Biochemist: The site on this target, a C-type lysozyme inhibitor domain-containing protein from Pseudomonadota, sets acidic side chains beside aromatic and aliphatic ones. How does an antibody cover the greasy part while compensating carboxylates for the water they lose?

The target sequence is: MKYWILGLSLMVMACSHSVDVKDQASYKCGDQIIRVTVLNDNSMIVRANGIDHVLTKVASPAGEKYEDAVSQVSFTKQDGEFYLGMQGRNYPLCLKIK

The starting Fv, numbered sequentially along each chain, is: VH: EVQLEQSGAELMKPGASVKISCKATGYNIKYYYMEWIKQRPGHSLEWIGEIAPLLGSTYYNEKVKGKVTFTADASSNTAYMQLSSLTSEDSAVYYCARSYMGTMYWGQGTTLTVSS VL: DIELTQSPATLSVTPGDSVSLSCRASQSVDKSLHWYQQKSHESPRLLIKYASELESGIPSRFSGSGSGTDFTLSINSVETEDFGVYFCQQRSGKPRTFGGGTKLDIK

Folding the sequences together gives this model.
């Protein structure tokens, strides 16, 4: 569990080996900014509007799809492109930013 | 309804430059890739590249590097492709297209003829 | 670049025939393989996306299959409106690439 070593001390990087989030990236999906943290092959966290959503991989006929059915948040990777769904709305294409 | 309307046919001389426009209606071009595709008579389709206007990023097929420049104007909802130093090899129909989740919406094509 | 090889180059058939068109990729494209129809003087029209998903508004006599490197477009009972050129496209990598096309002609 790399994620839990130093939740409170993520801002104090010099003194500890905090959880290394190797697969973390921010995206702009239209005007919506999200942060995606890949936890493993089957799960990720999508942070949107200050709220973290834990998404799990679901069956998809093409590409990879992750969703939290309760909050209706989904993140899809197809053709090397990224797509966000929230509460039944399909957002514009997600473009990776730093 | 998504529609892409391209500028009209062009007859150009070798060495000139031309700018082909692609005006979108039914969506905001800022938030999507615009792709450009070339088709010479009797040939298959050739992907030229794409622009993501939101970030100003472009990708050009290596085969057209230095020949082609993509731009976009969000205020007019129009994408552009400029071809420079025209030769007879540039004579083709050029399409703009928007892709989203596997669906592509194509413009009607712009015929470019380069003739001495 | 990922090369797509389509066969046959031309296929002559009578309306009512059933046909299969082949597309082979030089490396795996998983299911990122899409089929287009192009009629004379028209833009390409999407038929099948992601190897097997029928695009909205496309007749059910069209179907697609395959994954990885070998793909097939099938037309069950060809109609006169189906004549034209068929292209496959991969979107697994950049540049996106198209096959050379299969021309479906009236016999």
């Amino acid at each position: 569990m790399k994620y839990w070593i130093l939740g409170l001390s993520l801002m104090v990087m010099a003194c500890s080996h905090s959880v290394d989030v190797k697969d973390q990236a921010s995206y702009k999906c239209g005007d919506q900014i999200i942060r995606v943290t890949v936890l493993n092959d089957n799960s990720m966290i999508v942070r949107a509007n200050g709220i973290d959503h834990v998404l799990t991989k679901v069956a998809s006929p093409a590409g990879e799809k992750y969703e939290d059915a309760v909050s209706q948040v989904s993140f899809t990777k197809q053709d090397g492109e990224f797509y966000l769904g929230m509460q039944g709305r399909n957002y514009p294409l997600c473009l990776k930013i730093k | 309804e998504v529609q892409l309307e391209q500028s009209g046919a062009e007859l150009m001389k070798p060495g000139a430059s031309v700018k082909i426009s692609c005006k979108a209606t039914g969506y905001n071009i800022k938030y999507y890739y615009m792709e450009w595709i070339k088709q010479r008579p009797g040939h298959s389709l050739e992907w030229i590249g794409e622009i993501a206007p939101l970030l100003g990023s472009t990708y050009y097929n290596e085969k057209v590097k230095g020949k082609v420049t993509f731009t976009a104007d969000a205020s007019s909802n129009t994408a552009y492709m400029q071809l420079s130093s025209l030769t007879s090899e540039d004579s083709a129909v050029y399409y703009c297209a928007r892709s989203y989740m596997g669906t592509m919406y194509w413009g009607q094509g712009t015929t470019l003829t380069v003739s001495s | 670049d990922i090369e797509l090889t389509q066969s046959p180059a031309t296929l002559s058939v009578t309306p009512g025939d059933s046909v299969s068109l082949s597309c082979r990729a030089s490396q795996s494209v998983d299911k990122s393989l899409h089929w287009y129809q192009q009629k004379s003087h028209e833009s390409p029209r999407l038929l099948i996306k992601y190897a097997s998903e029928l695009e909205s508004g496309i007749p059910s006599r069209f179907s697609g299959s395959g994954s990885g490197t070998d793909f097939t477009l099938s037309i069950n009972s060809v109609e006169t409106e189906d004549f034209g050129v068929y292209f496959c496209q991969q979107r697994s990598g950049k540049p996106r690439t198209f096959g050379g096309g299969t021309k479906l002609d009236i016999k």

Structural biologist: Every structure and effect on binding here comes from a prediction model's assessment of the interface, and none is measured. At the start, the VH loops cover target Y83, P92, L93, L95 and I97, while VL surrounds target D79. Target E81 pairs with VL R91 and R96, but also lies near the like charges of VH E35 and E50.

Biochemist: What does VH Y32I do in CDR-H1?

Structural biologist: It is strongly disfavored by the calculation. The tyrosine rests against target P92, whereas the mutant cannot be placed reliably on the target. Aromatic rings stack well on proline, which a branched isoleucine may be unable to imitate.

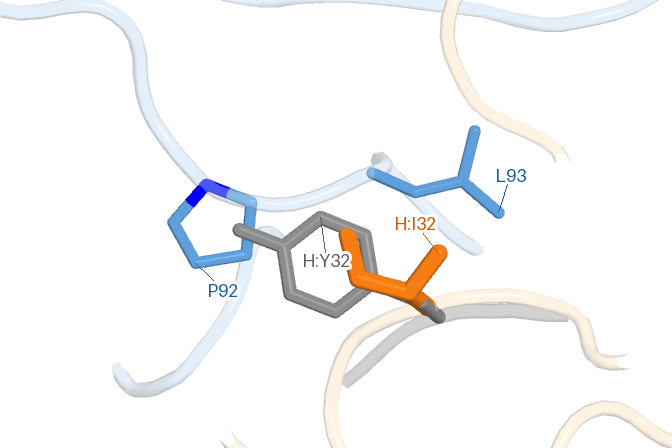
VH Y32I is overlaid on the earlier pose near target P92 and L93, with the old side chain gray, the new one orange and target residues blue. Here and below, any dashes link polar atoms that lie close in one sampled model; the description keeps to bonds found in a majority of the models.

Biochemist: And VH Y32F together with VH Y33P?

Structural biologist: That pair is inferior to the start by the score. The tyrosines cover target P92, L93 and L95, and the mutant's position is uncertain. Proline could distort the loop, but its effect cannot be separated from that of the missing hydroxyl next door.

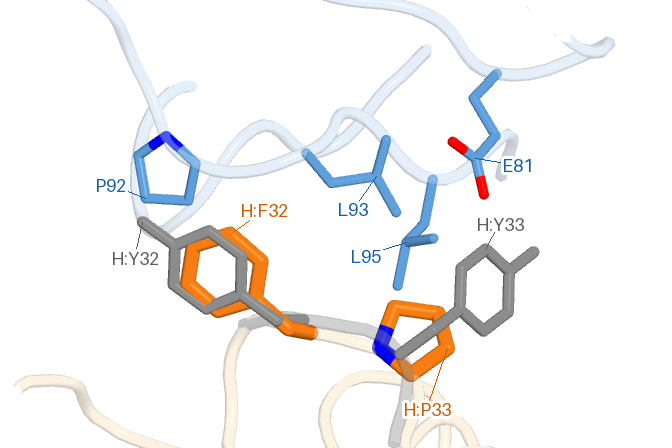
VH Y32F and Y33P are shown with target E81, P92, L93 and L95.

Biochemist: How does VL S32Y fare in CDR-L1?

Structural biologist: The calculation disfavors it. Serine hydrogen-bonds to target D79, and with tyrosine no dependable arrangement emerges. Perhaps only a small donor fits so close to that carboxylate.

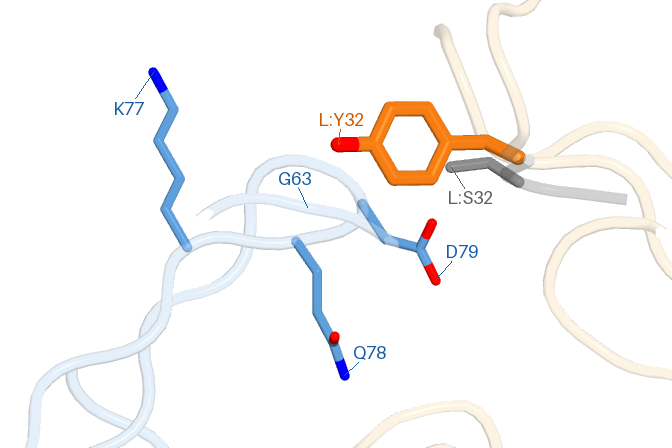
VL S32Y appears beside target G63, K77, Q78 and D79.

Biochemist: What about VH Y100R in CDR-H3?

Structural biologist: The score is essentially unchanged, so the start remains the working design. Tyrosine lies against target Y83 and hydrogen-bonds to the target Y91 backbone, while arginine only grazes Y83. Hydrogen bonds from VH Y31 and M101 also disappear, so the contacts do not explain this tolerance.

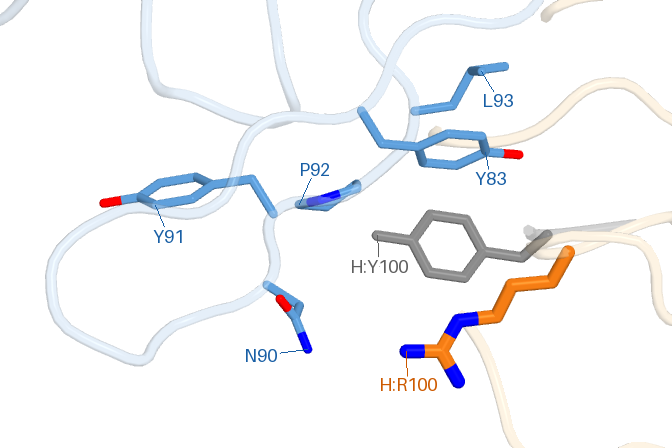
VH Y100R is drawn among target Y83, N90, Y91, P92 and L93.

Biochemist: And VL E53H in CDR-L2?

Structural biologist: It comes out about level and is not kept. Glutamate merely brushes target P61 and A62, and histidine makes no lasting contact, suggesting a peripheral position.

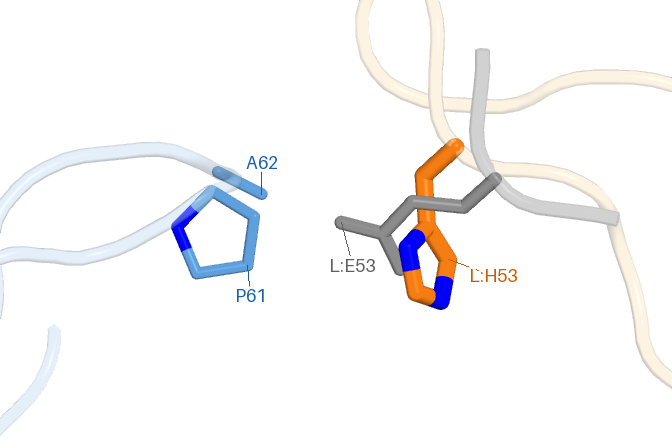
VL E53H is shown near target P61 and A62.

Biochemist: What happens with VH Y33K?

Structural biologist: This mutant is far superior by the score and becomes the working design. Tyrosine touches target L93 and L95; lysine keeps the L93 contact and forms a salt bridge with target E81. That glutamate is no longer close to VH E35, though it also loses its bridge to VL R91. Lysine plausibly suits this boundary because its methylenes can lie on leucine while its amine reaches the acid.

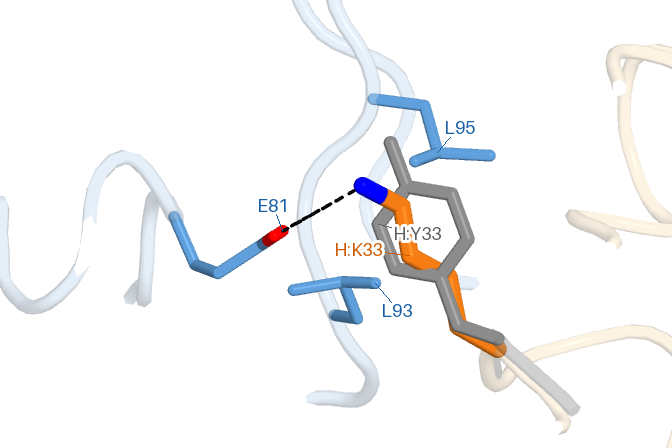
VH Y33K appears with target E81, L93 and L95.

Biochemist: On that background, what of VH M101R with VL R91K?

Structural biologist: The calculation favors the pair, and both are carried forward. VH R101 keeps methionine's packing and backbone hydrogen bond with target Y83, adding contact with target N90 and a hydrogen bond to the target L84 backbone. In CDR-L3, VL K91 still touches target D79 but lacks the former salt bridge. Neither mutation can be credited alone.

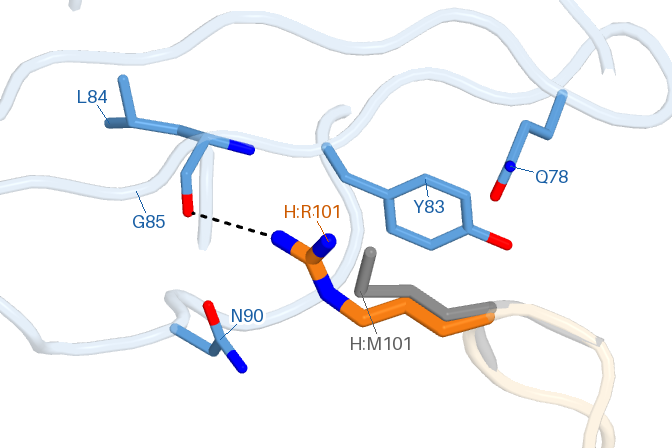
VH M101R is shown with target Q78, Y83, L84, G85 and N90.

Biochemist: How about VH L54K and L55V in CDR-H2?

Structural biologist: Together they are heavily disfavored. VH L54 contacts target K28, G30 and L95, whereas lysine retains only K28, bringing positive charges together. The shorter VH V55 keeps target L95 but loses I97. Repulsion and reduced nonpolar coverage may both contribute.

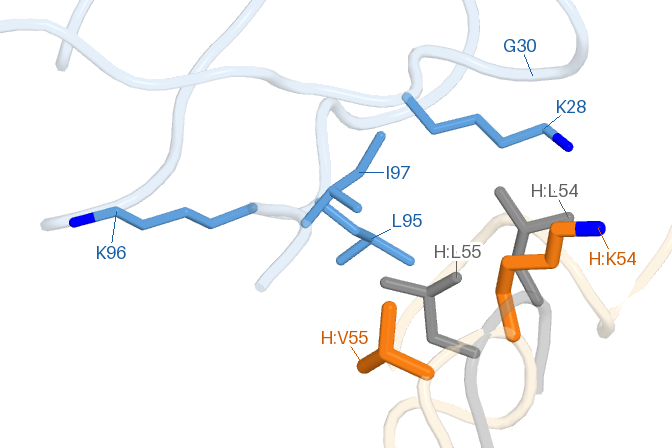
VH L54K and L55V are drawn beside target K28, G30, L95, K96 and I97.

Biochemist: Suppose VH K33Y is combined with VH R101F?

Structural biologist: The result is far inferior to the working design. The restored tyrosine covers target L93 and L95, but the salt bridge goes and VH E35 again sits near target E81. Phenylalanine holds target Y83 while exchanging L84 and N90 for T76. I suspect the charge changes, though this pair cannot establish that.

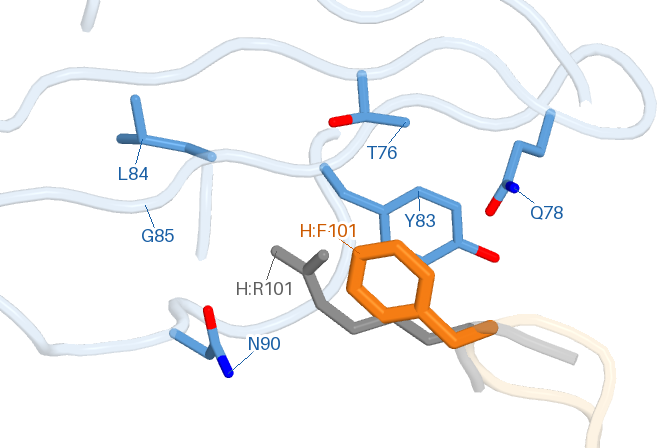
VH R101F appears among target T76, Q78, Y83, L84, G85 and N90.

Biochemist: What does the calculation make of VH Y31D?

Structural biologist: It is favored, and joins the working design. Tyrosine contacts target G30, D31 and P92, hydrogen-bonding to that aspartate; the new residue touches only P92. Elsewhere, VH Y32 gains target L93, VH K33 gains target L95 and VH Y100 gains target Y91, while CDR-H2 gives up some contact with target G30 and L95. The benefit may come from this reseating, since aspartate adds no interaction itself.

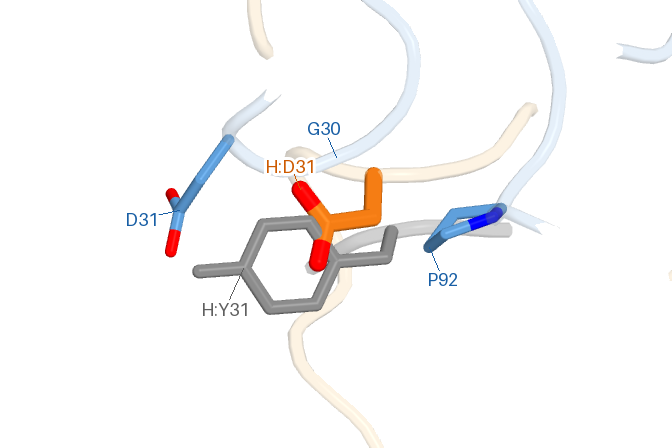
VH Y31D is shown with target G30, D31 and P92.

Biochemist: And VH R101F by itself?

Structural biologist: The calculation has no real preference, so arginine stays. Phenylalanine preserves the packing and backbone hydrogen bond with target Y83, trading target N90 for T76 and Q78. Positive charge seems dispensable here. That points to VH K33Y as the likelier cause of the earlier pair's drop, although the background now differs.

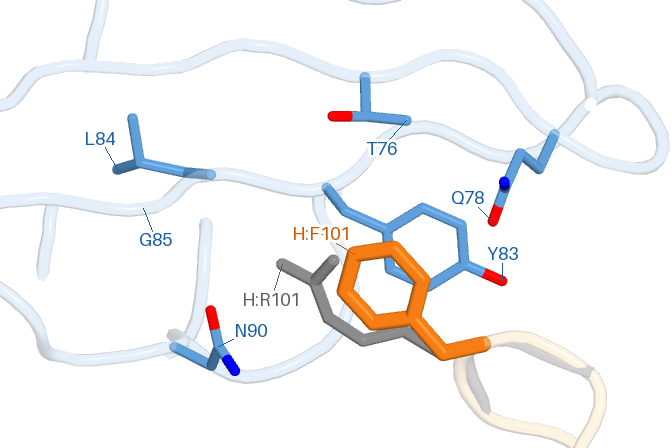
VH R101F is drawn with target T76, Q78, Y83, L84, G85 and N90.

Biochemist: What about VL H34K in CDR-L1?

Structural biologist: By the score it is far inferior. Histidine's hydrogen bond to target D79 becomes a salt bridge, but VL Y50 loses its hydrogen bond to target Q78, CDR-H1 loses contacts with target L93 and L95, and VH E35 approaches target E81. Accommodating lysine may cost more across the interface than the ion pair returns.

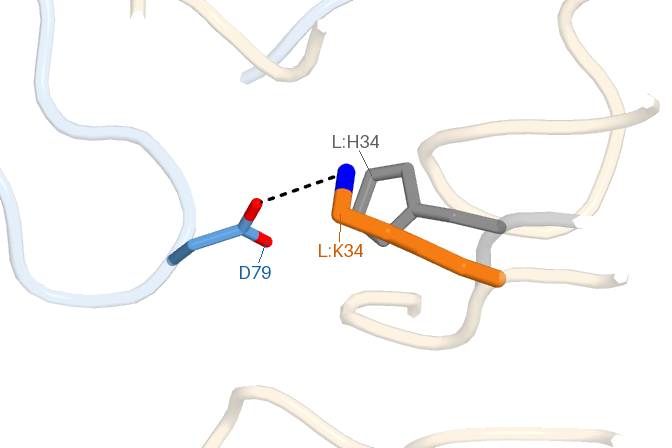
VL H34K appears next to target D79.

Biochemist: And if VH R101F and VL H34K come together?

Structural biologist: That mutant is disfavored relative to the working design. Lysine again bridges to target D79, phenylalanine reaches target A62, T76, Q78 and Y83, and the VH G102 backbone bonds to target Q78. Those additions may soften the penalty, but the same CDR-H1 contacts are lost, as is that between VH Y100 and target Y91.

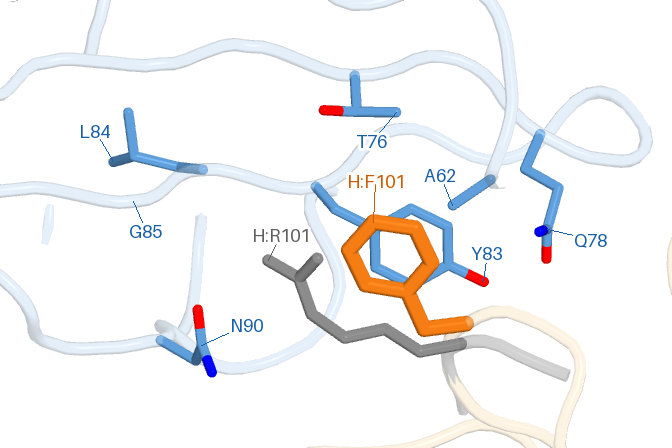
VH R101F is shown among target residues including A62, T76, Q78, Y83 and N90.

Biochemist: How does VL Y50N fare in CDR-L2?

Structural biologist: The calculation strongly disfavors it. Tyrosine spans target A62, Q78 and D79, hydrogen-bonding to Q78 and D79. Asparagine retains the A62 contact and Q78 bond but loses D79, so the ring's reach and surface probably matter.

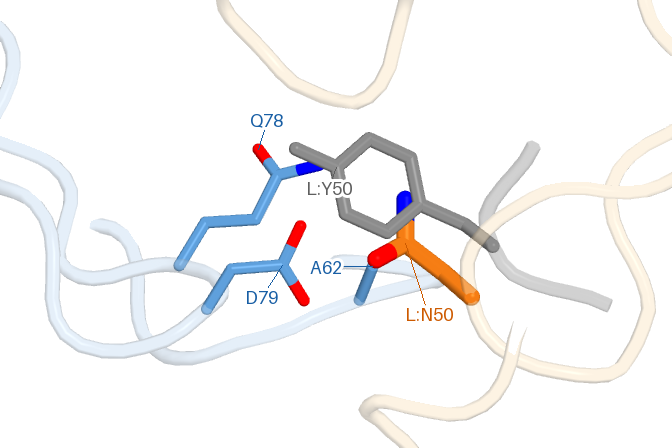
VL Y50N is drawn against target A62, Q78 and D79.

Biochemist: And VH L54Y?

Structural biologist: It is inferior by a wide margin. Both side chains touch target K28 and L95, so the local contacts offer little explanation. VH K33 loses target L95 and VL Y50 loses its hydrogen bond to target D79, hinting that the larger ring shifts the antibody.

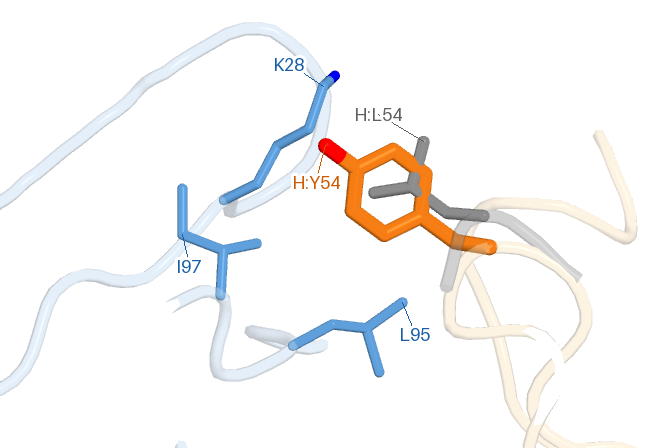
VH L54Y appears with target K28, L95 and I97.

Biochemist: Which design stands best overall?

Structural biologist: The one carrying VH Y31D, Y33K and M101R with VL R91K. It is far superior to the start by the score, and its interface is predicted with confidence.

Its sequence is: VH: EVQLEQSGAELMKPGASVKISCKATGYNIKDYKMEWIKQRPGHSLEWIGEIAPLLGSTYYNEKVKGKVTFTADASSNTAYMQLSSLTSEDSAVYYCARSYRGTMYWGQGTTLTVSS VL: DIELTQSPATLSVTPGDSVSLSCRASQSVDKSLHWYQQKSHESPRLLIKYASELESGIPSRFSGSGSGTDFTLSINSVETEDFGVYFCQQKSGKPRTFGGGTKLDIK

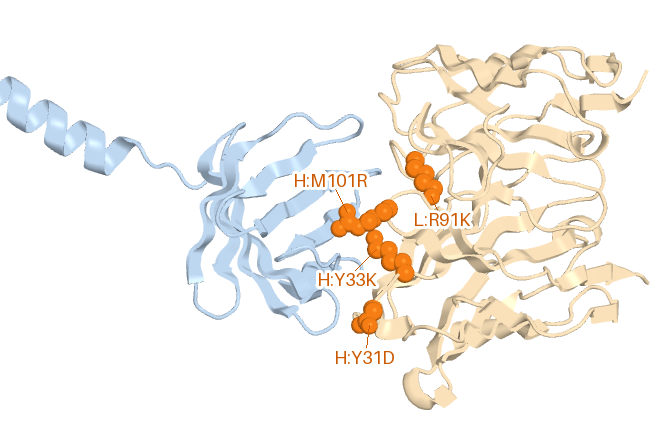
The whole final complex shows the target in pale blue and the binder in pale orange, with side chains that differ from the start as orange spheres.

Biochemist: So what does this target want from a binder?

Structural biologist: The predictions favor treating its acids differently. Target E81 suits positive partners: VH K33, which also lies along the target's leucines, together with VL K94 and R96. Target D79 suits hydrogen-bond donors of fitting size, namely VL S32, H34 and Y50. For the nonpolar stretch, they favor tyrosine at VH 32 against target P92 and leucines at VH 54 and 55, with aspartate preferred to tyrosine at VH 31. At VH 101, either arginine or phenylalanine can cover target Y83 while the backbone makes the hydrogen bond.

They argue against bulk at VL 32 or VH 54, a short side chain at VL 50 and, less certainly, proline at VH 33 or positive charge beside target K28. They also disfavor lysine at VL 34, where a new salt bridge comes with losses across the rest of the interface.